# A helical minibinder against ribosomal protein L24

## The starting interface

The starting design is a 69-residue minibinder that rests helices and connecting loops against the 50S ribosomal protein L24 of a Candidatus Bathyarchaeota archaeon.

Target sequence: MVNERHLAYKSSSVHLSRELRAKYGFRSLPVRTGDRVLIIRGDYKGVEGDVSRVDRNRGRIYVSGVYRENARGEQRLVPIPLNSVILVKIDEKDKWRQRIIERKRKAVKEASESGA

Starting binder sequence: GEEEEEEEETEEDRRRDREIGEDLLDYFIERLQNEPSEEMKARARRFLRLMPIDNEELVRRAYAALEAA

Co-folded model of the target and the binder:
Amino acid sequence: MVNERHLAYKSSSVHLSRELRAKYGFRSLPVRTGDRVLIIRGDYKGVEGDVSRVDRNRGRIYVSGVYRENARGEQRLVPIPLNSVILVKIDEKDKWRQRIIERKRKAVKEASESGA
Amino acid sequence: GEEEEEEEETEEDRRRDREIGEDLLDYFIERLQNEPSEEMKARARRFLRLMPIDNEELVRRAYAALEAA
């Protein structure tokens, strides 16, 4: 079903930090590799790092430098729930990402013109 | 159809930011007072640089906890 990919993409949205909201003008954005996040919940609360992988189907991200040792003694990236992070830096080097940002800025501008 | 409307920053957003920032600072203060370490100091300092917090009293308490640890 085509809509399932779209819904999974939207469900991968992460709230922006206050600084980013001021800079970009919108409240949330689907997270991708290359973004930086701050972990706000759990054992890794307070850790900032780059997003190295996104599992949109499970709603999890993996942050560089955030590892846990498995039963075999191997270091494994810890899956972090999307609601446990906020975006602190957005990767804008990709034209596709730039288009998404522009669309969201326009949507906010149009909403503010129609709002009270 | 239901579309999420994009809005300017609201009072609810500012409240959420305060709550997240203050919760993290309370967490750091508690950890520095009870289980200080160089790792925890580094995390707390990095957080304070990354996230400007408007609560001056809490920020002062966080710096005091860093200095005492």

In helix 1, binder E6 lies against target K104, A107 and V108. In the following loop and helix 2, binder E9 and D17 form salt bridges with target R21, while binder D13 and D23 pair with target R27 and K45, respectively. Binder I20, L24, Y27 and F28 cover the patch formed by target I40, K45 and G46. From helix 3 and the loop after it, binder R43, F47, L50 and M51 meet the hydrophobic strand residues V47, L38, V88 and I86 of the target.

All structures and binding effects described here are computed estimates that only experiments could confirm.

## Helix 2 and its flanking contacts

Round 1 substitutes E to R at position 7, D to Y at position 17, L to F at position 24 and D to G at position 54, and computed binding goes down. The variant cannot be placed reliably, so its contacts are unknown. It gives up the acid that pairs with target R21 and enlarges a side chain seated on target I40 and K45, either of which could be costly. The starting design remains the current lead.

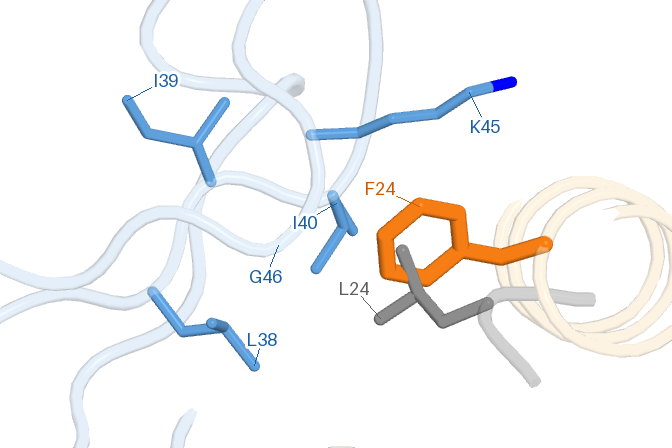
L to F at position 24 is shown near target I40, K45 and G46, with the old side chain gray, the new one orange and target residues blue. These views use one predicted model apiece and draw its polar contacts as dashes; only those that persist from model to model count as bonds in the text.

Round 2 combines E to R at position 7, D to A at position 23, Y to F at position 27 and R to W at position 43. It scores below the current lead and is set aside, again without a dependable pose. Alanine cannot keep the salt bridge from binder D23 to target K45, and tryptophan adds bulk where binder R43 meets target V47. Both rounds so far put arginine at a position that grazes target R27, so charge repulsion is a possible shared cause.

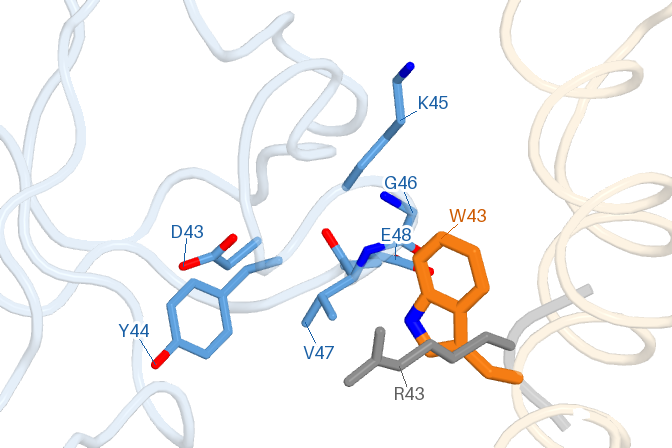
R to W at position 43 appears beside target G46, V47 and E48, with the variant laid onto the earlier design's pose.

Round 3 substitutes E to V at position 8, E to Y at position 9, L to M at position 24 and L to I at position 50. Computed binding goes up, and this variant becomes the current lead. Binder I50 keeps leucine's contact with target V88, adds one with E19, and forms backbone-to-backbone hydrogen bonds with target R18 and E19. Binder Y9 lies against target R21 in place of a salt bridge, M24 covers target I40 and K45 as leucine does, and V8 leaves target S112 for only glancing contacts.

Helix 1 also adjusts: binder E7 takes over the salt bridge to target K104 from binder E6, which gains a backbone hydrogen bond to target R27. The new backbone bonds plausibly anchor the binder, although no single substitution can be credited.

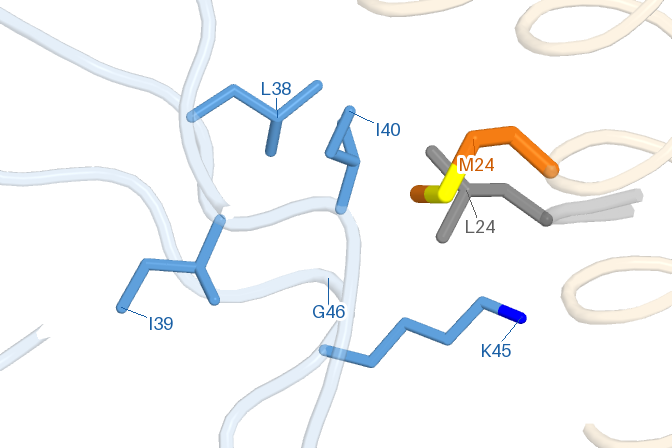
L to M at position 24 is drawn with target L38, I40 and K45.

## Helix 3, the loops and helix 1

Round 4 brings I to L at position 20, R to M at position 43, R to H at position 46 and I to V at position 53. The set is predicted to be very harmful and is discarded. Binder R46 forms a salt bridge with target E48 in the current lead, whereas the shorter, mostly neutral histidine offers only a hydrogen bond. Binder L20 still meets target I40, position 43 moves from target V47 to G46, and position 53 loses a faint contact with target R18. The lost ion pair is a reasonable suspect, but it is not tested alone.

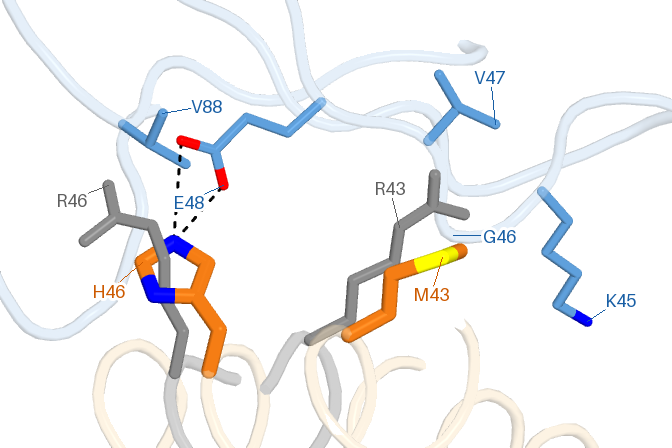
R to M at position 43 and R to H at position 46 are shown with target G46, V47 and E48.

Round 5 changes only Y to F at position 9, which is predicted to be harmless but brings no gain. Either ring rests against target R21, suggesting that the hydroxyl contributes little in this setting. The current lead keeps its tyrosine.

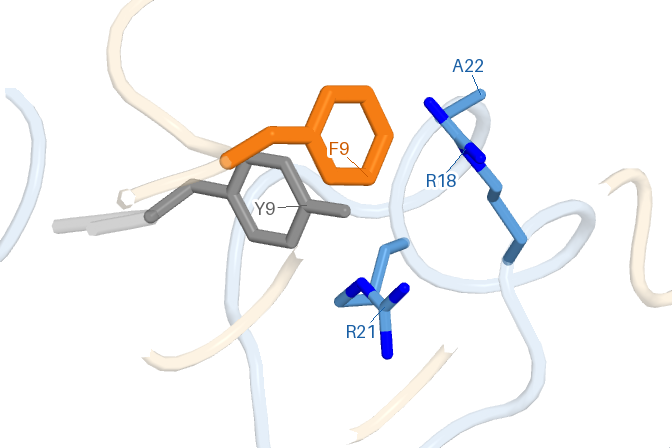
Y to F at position 9 appears with target R18, R21 and A22.

Round 6 substitutes E to K at position 4, E to F at position 5, E to Y at position 7 and M to D at position 51. It scores far below the current lead and is dropped. The pose shifts, and binder Y7 hydrogen-bonds to target R21 and R27 instead of pairing with K104. Binder D51 bonds to the backbone of target R18 but gives up methionine's packing against target S17, R18 and I86, probably because a short, charged side chain suits that partly nonpolar site poorly. Positions 4 and 5 make no lasting contact. The backbone bonds from binder E6 to target R27 and from binder I50 to target R18 also disappear.

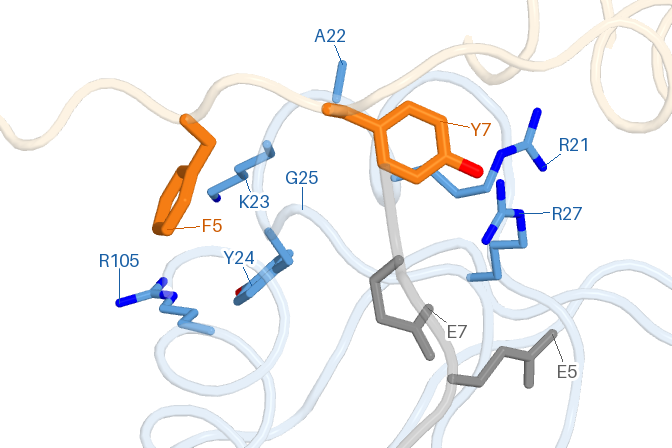
E to Y at position 7 and E to F at position 5 are shown with target R21, G25 and R27, with the old binder laid onto the new pose.

In round 7, E to D at position 4, E to D at position 7, R to K at position 46 and P to M at position 52 send computed binding sharply down, so the current lead stands. No trustworthy pose is available to explain the result. Every charge is conserved, which points toward side-chain reach or backbone shape. Binder P52 lies against target R18 and makes a backbone hydrogen bond to it in the current lead, and replacing this rigid residue may loosen the loop.

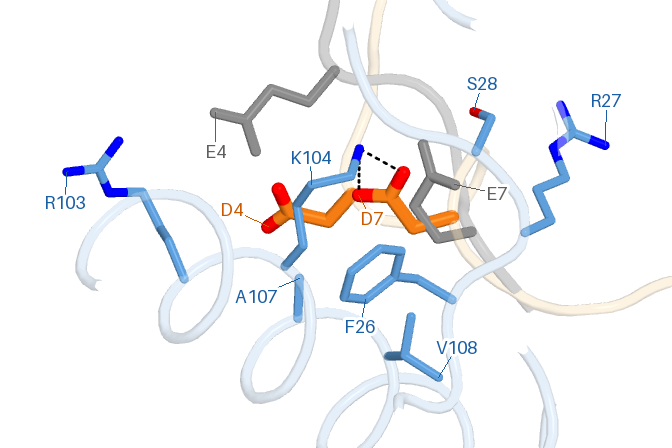
E to D at positions 7 and 4 is drawn with target R27, R103 and K104.

## Helix 1 and the periphery

Round 8 substitutes D to R at position 26 alone. The change is predicted to be helpful and is carried into the current lead. Neither side chain holds a contact with the target. Elsewhere, binder E7 gains packing against target A107, and binder D54 loses a salt bridge with target R18. These contacts do not clearly explain the gain, which may be an indirect effect on helix 2 or on overall charge.

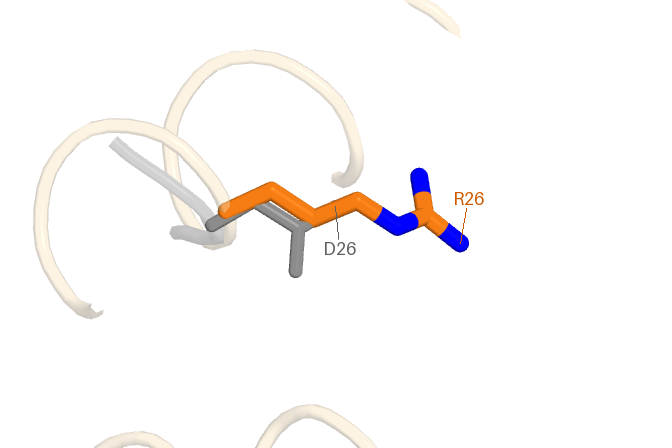
D to R at position 26 is shown with no target residue close enough to draw.

Round 9 combines E to Q at position 7, T to V at position 10, D to E at position 23 and F to L at position 47. Computed binding goes far down, and the variant, which has no reliable placement, is abandoned. Glutamine lacks the charge that pairs with target K104, glutamate lengthens the partner of target K45, and leucine offers target L38 less surface than phenylalanine. Any of these could matter, while binder T10 only brushes target R27 to begin with.

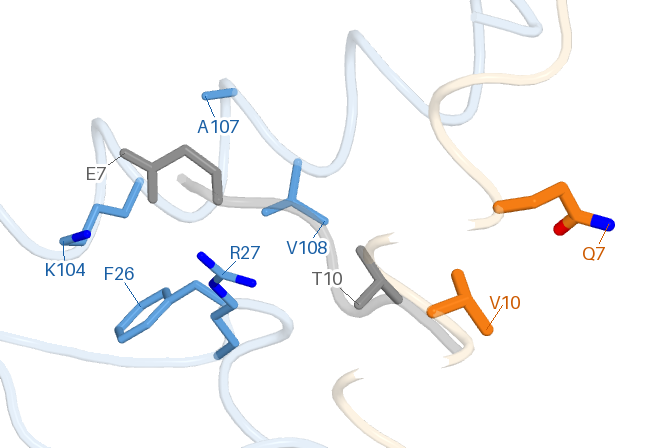
E to Q at position 7 and T to V at position 10 appear with target F26, R27 and K104, with the variant laid onto the earlier design's pose.

Round 10 isolates E to D at position 7, which scores about level with the current lead and is not adopted. The shorter acid keeps the salt bridge to target K104, loses contact with target A107 and adds a backbone-to-backbone hydrogen bond with target R27. This apparently even trade suggests that aspartate alone does not account for the drop in round 7.

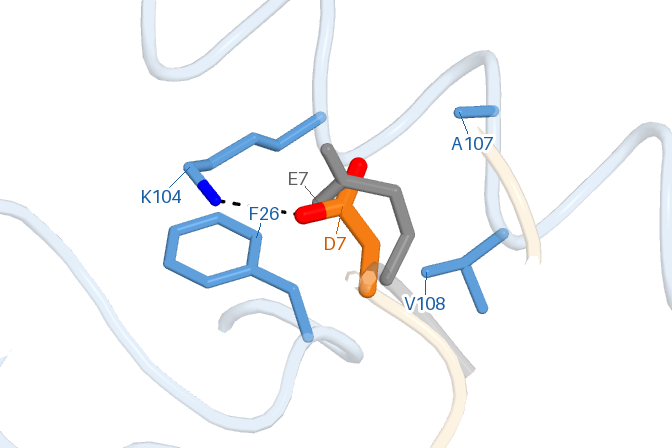
E to D at position 7 is drawn with target F26, K104 and A107.

Round 11 substitutes E to K at position 4, E to D at position 7, R to Q at position 49 and I to V at position 53. The variant scores above the current lead and replaces it. Binder D7 makes the same contacts as in round 10, and binder D54 recovers its salt bridge with target R18. Binder K4, Q49 and V53 merely graze target A107, E19 and R18, respectively. Since D7 alone is neutral, the gain presumably involves one or more of these peripheral substitutions.

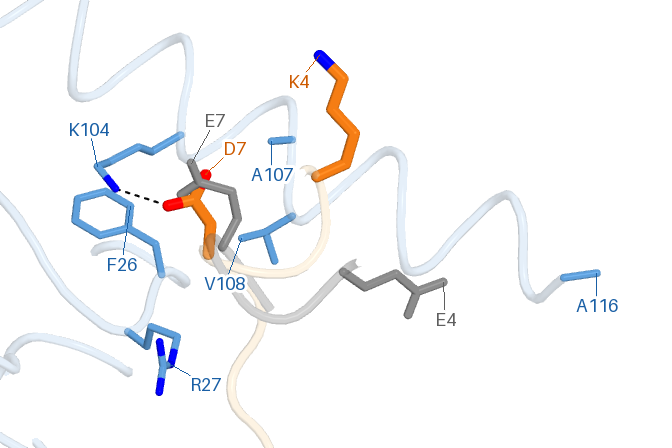
E to D at position 7 and E to K at position 4 are shown with target R27, K104 and A107.

## Around target R18 to R21, and the binder's outer surface

Round 12 introduces Y to L at position 9, D to N at position 23, R to Y at position 43 and I to M at position 50. Together they are predicted to be strongly harmful, and none is kept. Binder M50 still touches target V88, but loses isoleucine's packing against target E19 and L38 and its backbone bonds to R18 and E19. Binder L9 lacks the hydrogen bond that tyrosine now makes to target R21, and binder N23 reduces the salt bridge with target K45 to a hydrogen bond. Broader packing by binder Y43 across target G46, V47 and E48 evidently does not compensate.

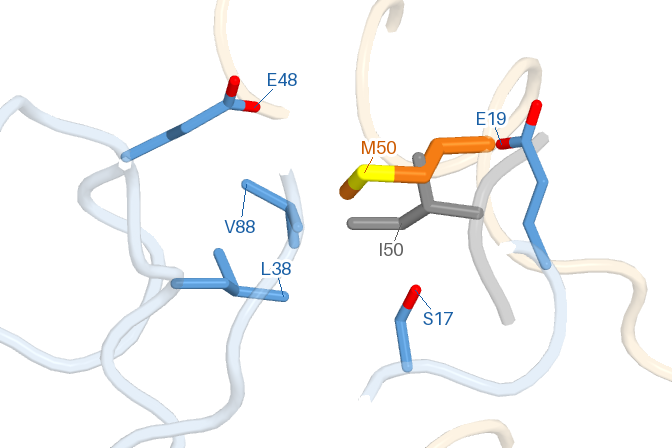
I to M at position 50 appears with target E19, L38 and V88.

Round 13, with Y to E at position 9, M to L at position 24, A to L at position 44 and Q to E at position 49, scores far below the current lead and is set aside. Local changes look mild: binder E9 forms a salt bridge with target R21, L24 keeps the same partners as methionine, and position 44 stays out of contact. However, binder I50 loses its backbone bonds to target R18 and E19. Repulsion between binder E49 and target E19, or crowding by binder L44, might displace helix 3.

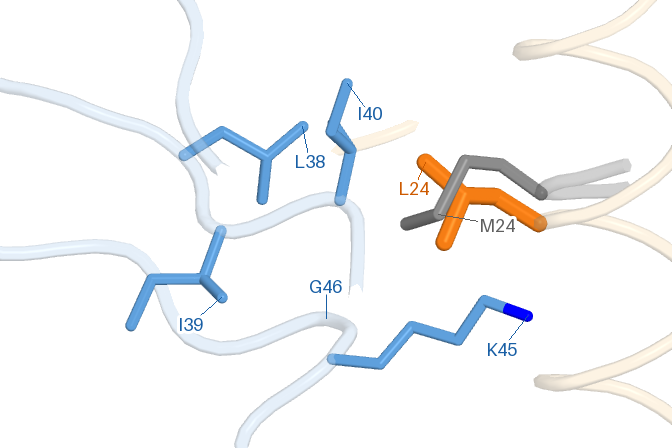
M to L at position 24 is shown beside target I40, K45 and G46.

Round 14 substitutes E to R at position 5, and computed binding is essentially unchanged. Neither residue engages the target steadily, which probably explains why reversing the charge is tolerated. The current lead retains glutamate.

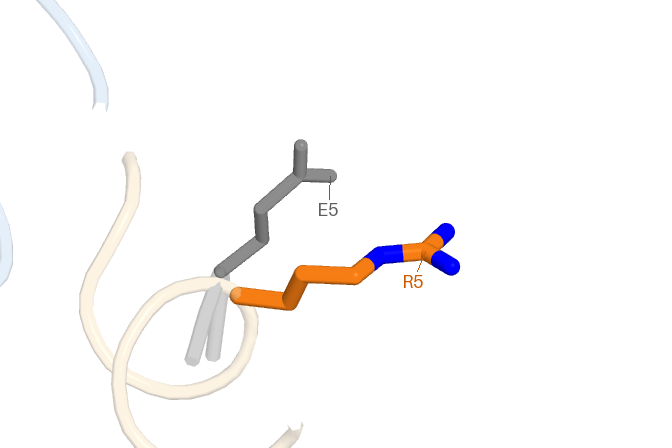
E to R at position 5 is shown with no target residue near enough to include.

Round 15 substitutes M to Y at position 51, and computed binding goes down steeply, so methionine stays. Binder M51 spans target S17, R18 and I86, whereas tyrosine keeps only I86. Its neighbour I50 loses the backbone bonds to target R18 and E19, and binder R46 comes close to the like-charged target R36. A rigid ring seems unable to fit where flexible methionine does without disturbing the adjacent backbone.

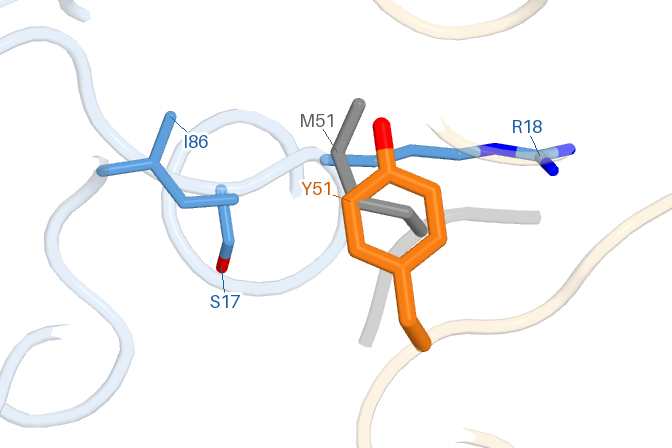
M to Y at position 51 is drawn with target S17, R18 and I86.

Round 16 changes E to R at position 35, which is predicted to be very harmful and is not retained. This loop position has no stable target contact before or after. Nevertheless, binder I50 again loses its backbone bonds to target R18 and E19, and binder R46 approaches target R36. The loop may influence how helix 3 is presented, though the contacts do not reveal how.

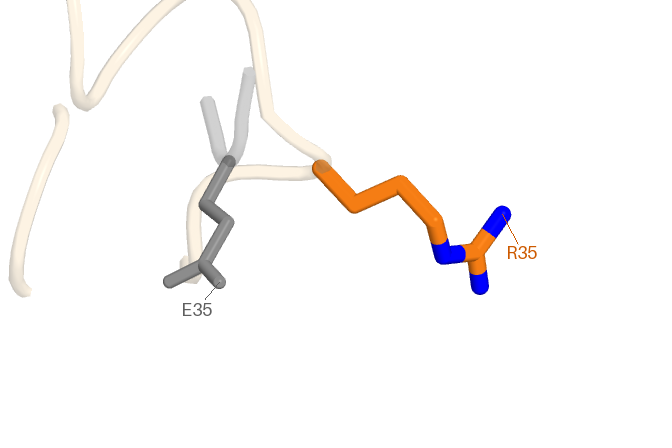
E to R at position 35 appears with no target residue in drawing range.

Round 17 combines E to G at position 6, Y to E at position 9, Y to F at position 27 and P to G at position 52. It scores far below the current lead, which is kept. Binder G6 loses glutamate's salt bridge with target K10, E9 replaces the ring on target R21 with an ion pair, F27 cannot hydrogen-bond to the backbone of target K45, and G52 releases target R18. The pose shifts, and binder I50 loses its backbone bonds. The glycines may add too much flexibility, but their share cannot be separated from the rest.

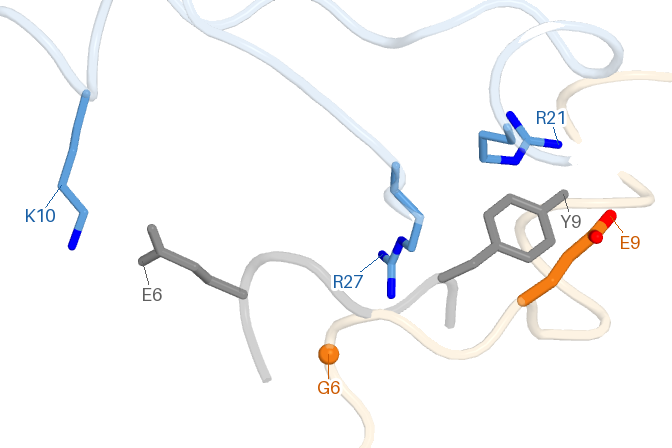
Y to E at position 9 and E to G at position 6 are shown with target K10, R21 and R27.

## The interface as a whole

The best design overall comes from round 11 and carries the substitutions of rounds 3, 8 and 11. It scores far above the starting design, and its interface is predicted with confidence.

Final binder sequence: GEEKEEDVYTEEDRRRDREIGEDMLRYFIERLQNEPSEEMKARARRFLQIMPVDNEELVRRAYAALEAA

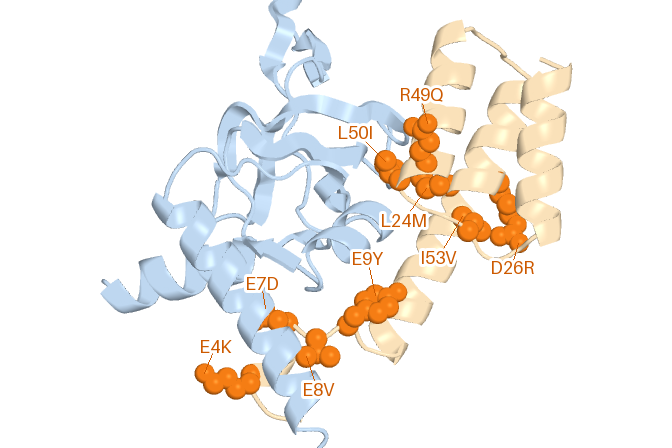
The whole final complex is shown with the target pale blue, the binder pale orange and side chains that differ from the start as orange spheres.

Most consistently, the predictions favor a binder whose backbone at position 50 hydrogen-bonds to target R18 and E19, a pairing disrupted in many of the largest drops. Binder I50, M51 and P52 form this segment, with the clearest single-substitution evidence for a flexible, nonpolar methionine at position 51. Hydrophobic binder residues I20, M24 and F47 cover target I40 and L38, and binder Y27 lies against target K45, although none is tested alone.

Around this core, the favored design has an acid of either length at position 7 for target K104 and an aromatic ring at position 9 for target R21. It keeps acids at positions 13, 17 and 23 for target R27, R21 and K45, and arginine at position 46 for target E48. The predictions disfavor tyrosine at position 51, as well as combinations that remove the proline at position 52 or the acid at position 7. Positions without target contacts also deserve attention, since arginine is predicted to be helpful at position 26, harmless at position 5 and very harmful at position 35.